User: The target is a bacterial SseB protein N-terminal domain-containing protein.

Target sequence: MGFLKKLFGNVEKANKSEIPAEEIIPPFTNDLAEEADDYWRQMEQNLLINAVKAVGGPDKADRAFMLVNFKPGQETFELYYQVDGKLISWKELDLALVEKIRLQLLPQAPAVARAVNENYEAANVPVISYAMLQLETATMAWFGRKLTTATPEASLSFEELVAGWRVVIEEEIPTHPIDSDTAFPYFEVR

Starting binder: GGPGTLFFKVIMFKGEKMLNVTYTNGDITASKVFSKEDLKKVAPITLEIDPEADIEKYLKELD

All structures and outcomes here come from comparing computed models, not from measurement.

Say whether G4P, T24D and N25D together raise binding.

Reply: They do, by a large predicted margin. Binder T24 only grazes target R41, whereas D24 forms a salt bridge with it, despite the like-charged target D37 nearby. D25 gains a salt bridge to target K13, and P4 makes no lasting contact. The binder shifts, losing G26's backbone hydrogen bond to target K146. Charge pairing plausibly helps, though no edit is isolated. This variant becomes the parent sequence.

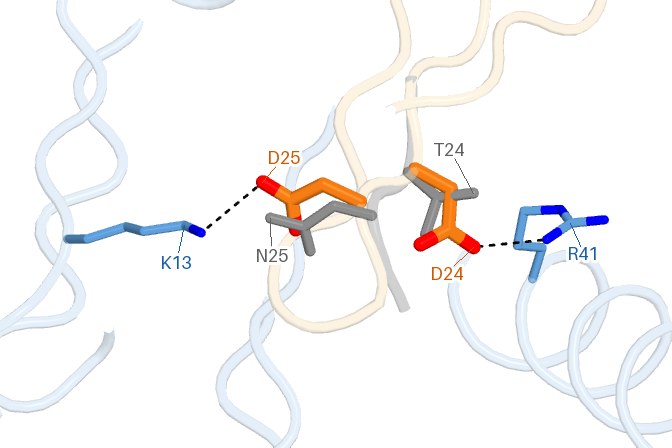
T24D and N25D with target K13 and R41, showing old side chains in gray, new ones in orange and target residues in blue. Throughout, dashed lines are the polar contacts of just the one model drawn; some don't hold up in repeat predictions, and the text doesn't count them.

User: Predict the consequence of K14W and V42F for target engagement.

Reply: Probably weaker engagement. Binder K14's hydrogen bond to the target's A138 backbone gives way to tryptophan contacts with target I49, V52, K53 and P58. Binder V42 rests against target L7, which the larger F42 only brushes. Either loss could matter, and the parent sequence stays.

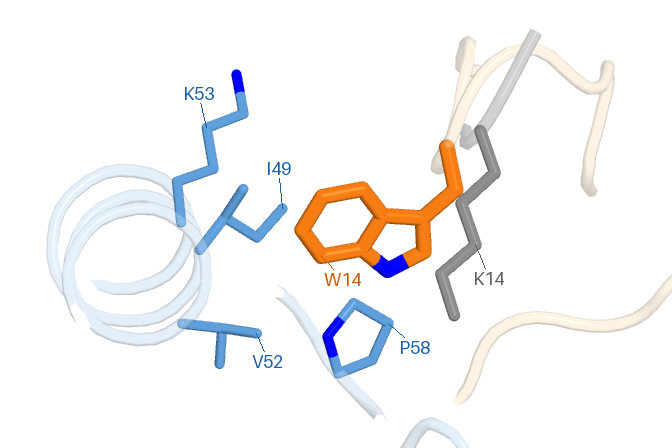
K14W with target I49, V52, K53 and P58, the old binder overlaid on the new pose.

User: Is the binder worse than the parent sequence after F13I, Y23F and E48D?

Reply: Yes, it is predicted to bind worse. The shorter I13 loses target T139 and M140, D48 loses target F3, and binder K14's hydrogen bond disappears. F23 keeps target L4 and F8 and adds F3, so the shortened side chains seem likelier causes. None is kept.

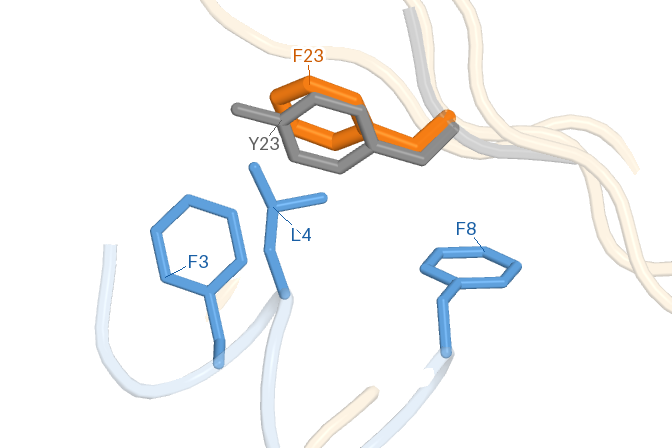
Y23F with target F3, L4 and F8.

User: Does the F7E, K14V, I28W variant bind less well than the parent sequence?

Reply: Yes, far less well in the prediction. E7 trades aromatic contact with target R41 for a salt bridge, and V14 loses the hydrogen bond to target A138. Binder position 28 moves from target K13 to M1, L4, R145 and Y186. The new contacts apparently cannot offset what is lost, and the edits are dropped.

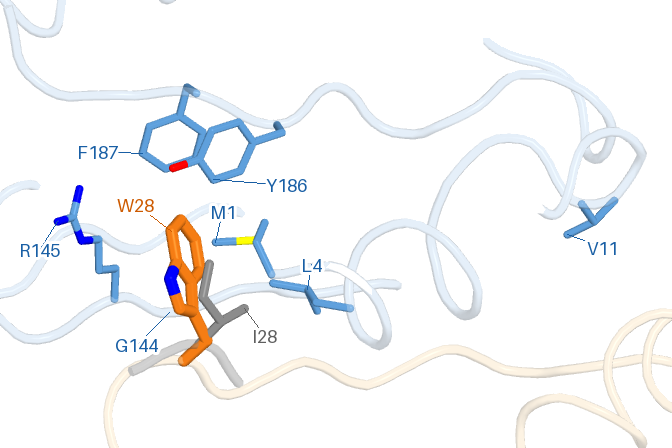
I28W with target residues including M1, L4, R145 and Y186.

User: Assess whether the E16K variant is likely to gain or lose affinity.

Reply: It is likely to gain affinity. Neither residue at this spot in the binder's second strand touches the target consistently, so contacts don't explain the gain. E16K joins the parent sequence.

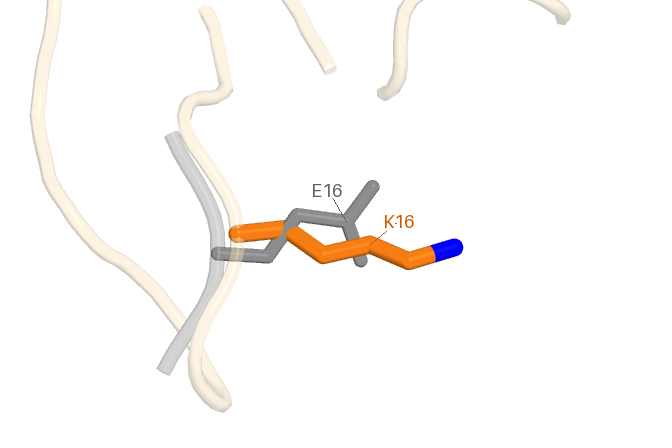
E16K, with no target residue close enough to draw.

User: Say whether A30L raises binding.

Reply: It doesn't; it sharply lowers predicted binding. A30 nestles against target F8 and F143 from the binder's third strand, which pairs with a target strand. Leucine also reaches target L4 and V11, but its bulk probably fits poorly where the backbones run so close. Alanine stays.

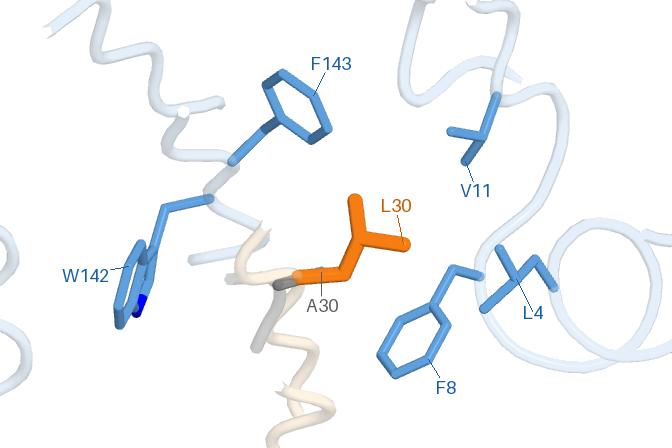
A30L with target L4, F8, V11, W142 and F143.

User: Predict the consequence of F13Y and A30F for target engagement.

Reply: Probably much weaker engagement. Y13 keeps target M140 but loses T139, while F30 keeps target F143 and exchanges F8 for Y186. The binder repositions and loses its K14 hydrogen bond. Crowding at position 30 would fit the A30L result, though F13Y may contribute. Neither carries forward.

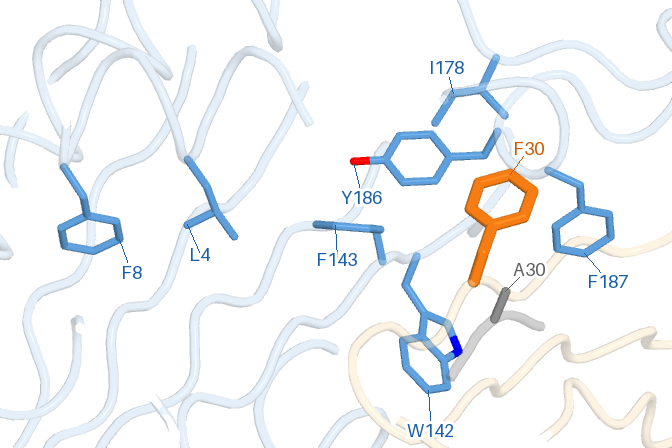
A30F with target residues including F8, F143 and Y186.

User: Is the binder worse than the parent sequence after S31V and I45E?

Reply: Yes, it is expected to bind worse. V31 preserves serine's backbone hydrogen bond and contact with target W142. In the binder's helix, I45 touches target K6 and L7; E45 forms a salt bridge with K6 but leaves L7. The pose changes, and binder D24 no longer lies snugly against target R41. Losing nonpolar contact may outweigh the new charge pair. Both edits are dropped.

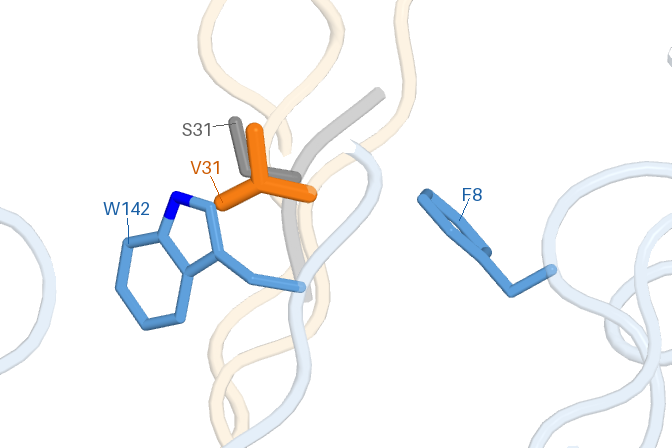
S31V with target F8 and W142.

User: Does the D24Y, I45H variant bind less well than the parent sequence?

Reply: No, about as well in the model. Y24 gives up the salt bridge but still touches target R41, removes the like-charge pairing with target D37, and hydrogen-bonds to D37 and K146. H45 retains target K6 but loses L7. Gains and losses may cancel, and the parent sequence stands.

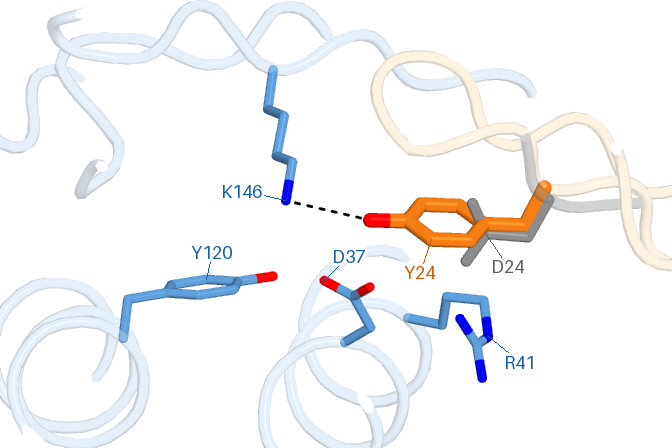
D24Y with target D37, R41, Y120 and K146.

User: Assess whether the V33P, K41E variant is likely to gain or lose affinity.

Reply: Likely neither; affinity probably holds. Binder V33 skims target T139, while P33 settles against M140. Binder position 41 has no persistent contact with either charge. Neither edit is adopted here.

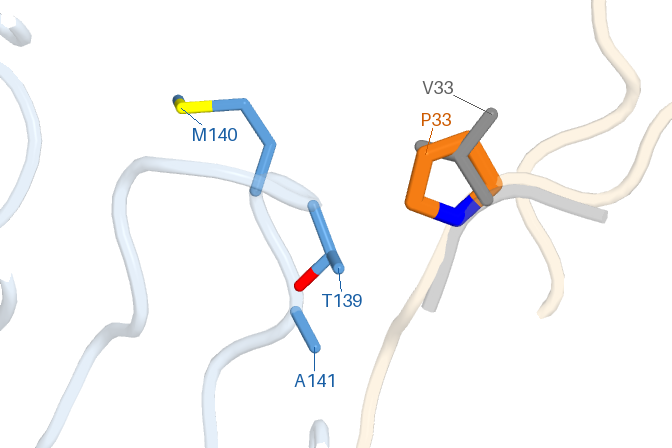
V33P with target T139, M140 and A141.

User: Say whether V33P with I45V raises binding.

Reply: It does, according to the prediction. P33 lightly touches target M140 and A141 as well as T139, and V45 keeps isoleucine's contacts with target K6 and L7. Since V33P brings no gain alongside K41E, the smaller nonpolar residue at 45 may be responsible, but it isn't tested alone. Both edits enter the parent sequence.

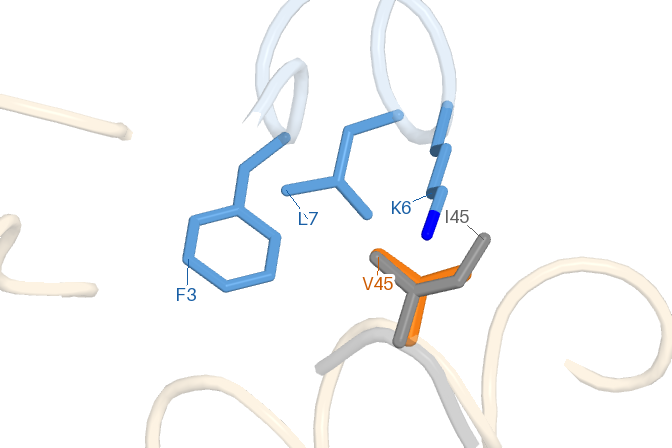
I45V with target F3, K6 and L7.

User: Predict the consequence of F7W, D25N and V45E for target engagement.

Reply: Probably weaker engagement. W7 leans on target R41 as F7 does, and position 25 now lacks a stable contact either way. E45 forms a salt bridge with target K6 and touches F3, but loses L7. The binder shifts, its L6 and Y23 replacing its P4 and E48 against target F3. Glutamate at 45 is again suspect, though not isolated. The parent sequence stays.

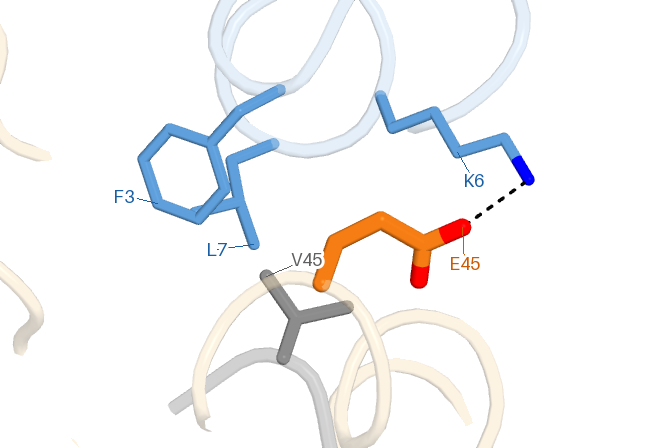
V45E with target F3, K6 and L7.

User: Is the binder worse than the parent sequence after A30M?

Reply: Yes, its modelled binding is worse. M30 keeps target F143 but loses F8, and binder P4 and I28 lose target F3 and L4, respectively. Methionine's flexibility may make it less costly than leucine, but it still seems too large. Alanine remains.

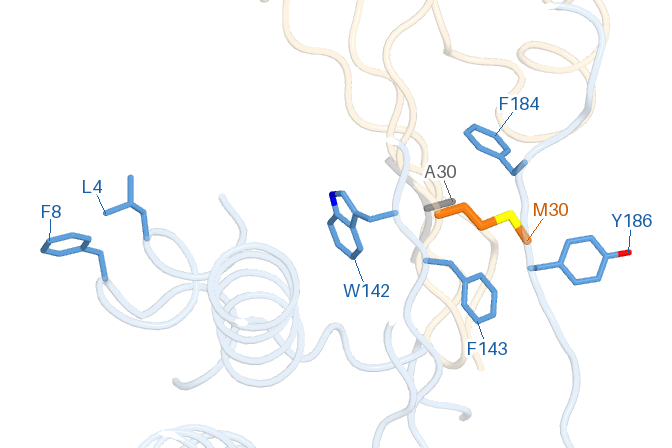
A30M with target residues including L4, F8 and F143.

User: Does the K32V variant bind less well than the parent sequence?

Reply: Yes, it is predicted to bind far less well. Binder K32, in the third strand, lies against target F8 and A141. Valine reaches only F8, and the binder moves. With no salt bridge involved, lysine's length is probably what counts. K32 stays.

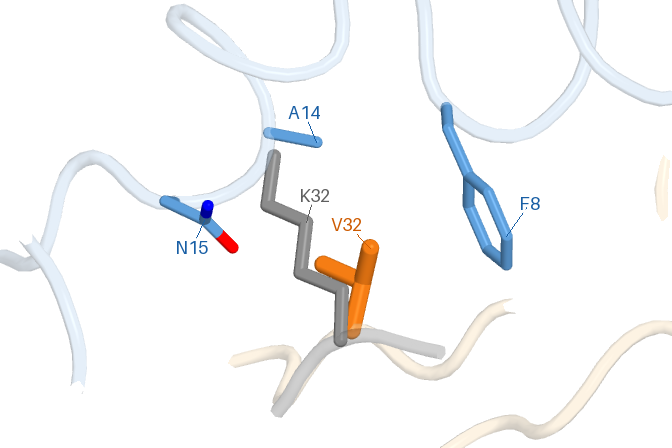
K32V with target F8, A14 and N15, the old binder overlaid on the new pose.

User: Assess whether the Y23L variant is likely to gain or lose affinity.

Reply: Likely neither; predicted affinity holds. Leucine keeps tyrosine's contacts with target L4 and F8 and adds F3, suggesting that this second-strand position needs nonpolar surface more than a ring or hydroxyl. The parent sequence is unchanged.

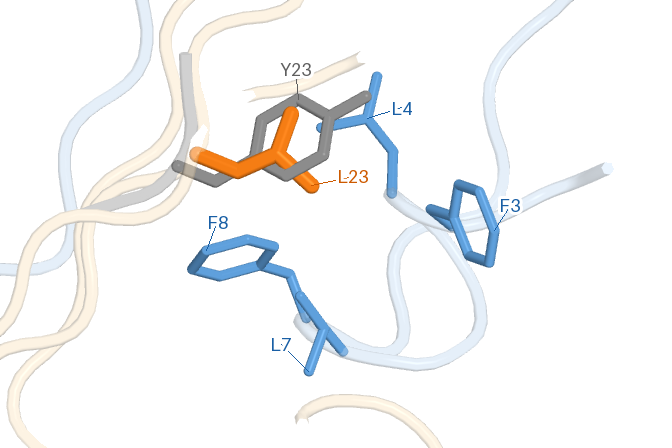
Y23L with target F3, L4, L7 and F8.

User: Which design is best overall, and what does this target want from a binder?

Reply: The best carries G4P, E16K, T24D, N25D, V33P and I45V, and is predicted to bind far better than the start.

Final binder: GGPPTLFFKVIMFKGKKMLNVTYDDGDITASKPFSKEDLKKVAPVTLEIDPEADIEKYLKELD

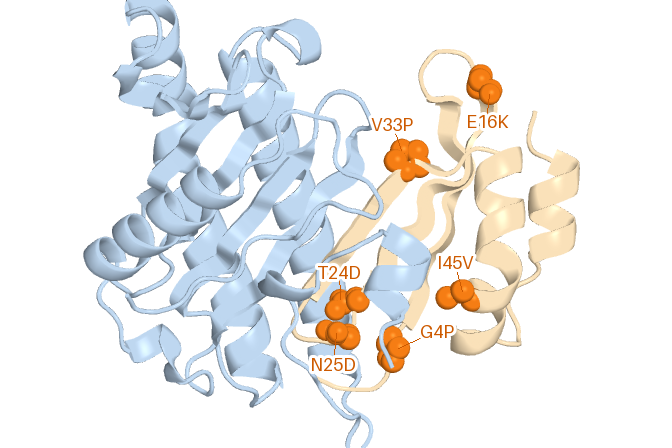
The final complex, with the target pale blue, the binder pale orange and side chains that differ from the start as orange spheres.

The predictions favor strand pairing, with the backbones of binder D27, T29 and S31 hydrogen-bonded to target K146, G144 and W142. Along that strand, they prefer a small alanine at 30 and a long lysine at 32.

They also favor nonpolar cover for the target helix bearing F3, L4, L7 and F8, supplied by binder P4, F34, V42, V45, I49 and tyrosine or leucine at 23. Elsewhere, binder F7 and an acidic D24 suit target R41, though tyrosine may also serve at 24. Binder F13 covers target T139 and M140, and K14 hydrogen-bonds to target A138. Lysine is preferred at binder position 16 for no evident structural reason.

The clearest things to avoid are bulk at binder position 30 and shortening K32 to valine. Glutamate at 45 and loss of the K14 hydrogen bond also accompany weaker predicted binding, though only variants with several edits show this.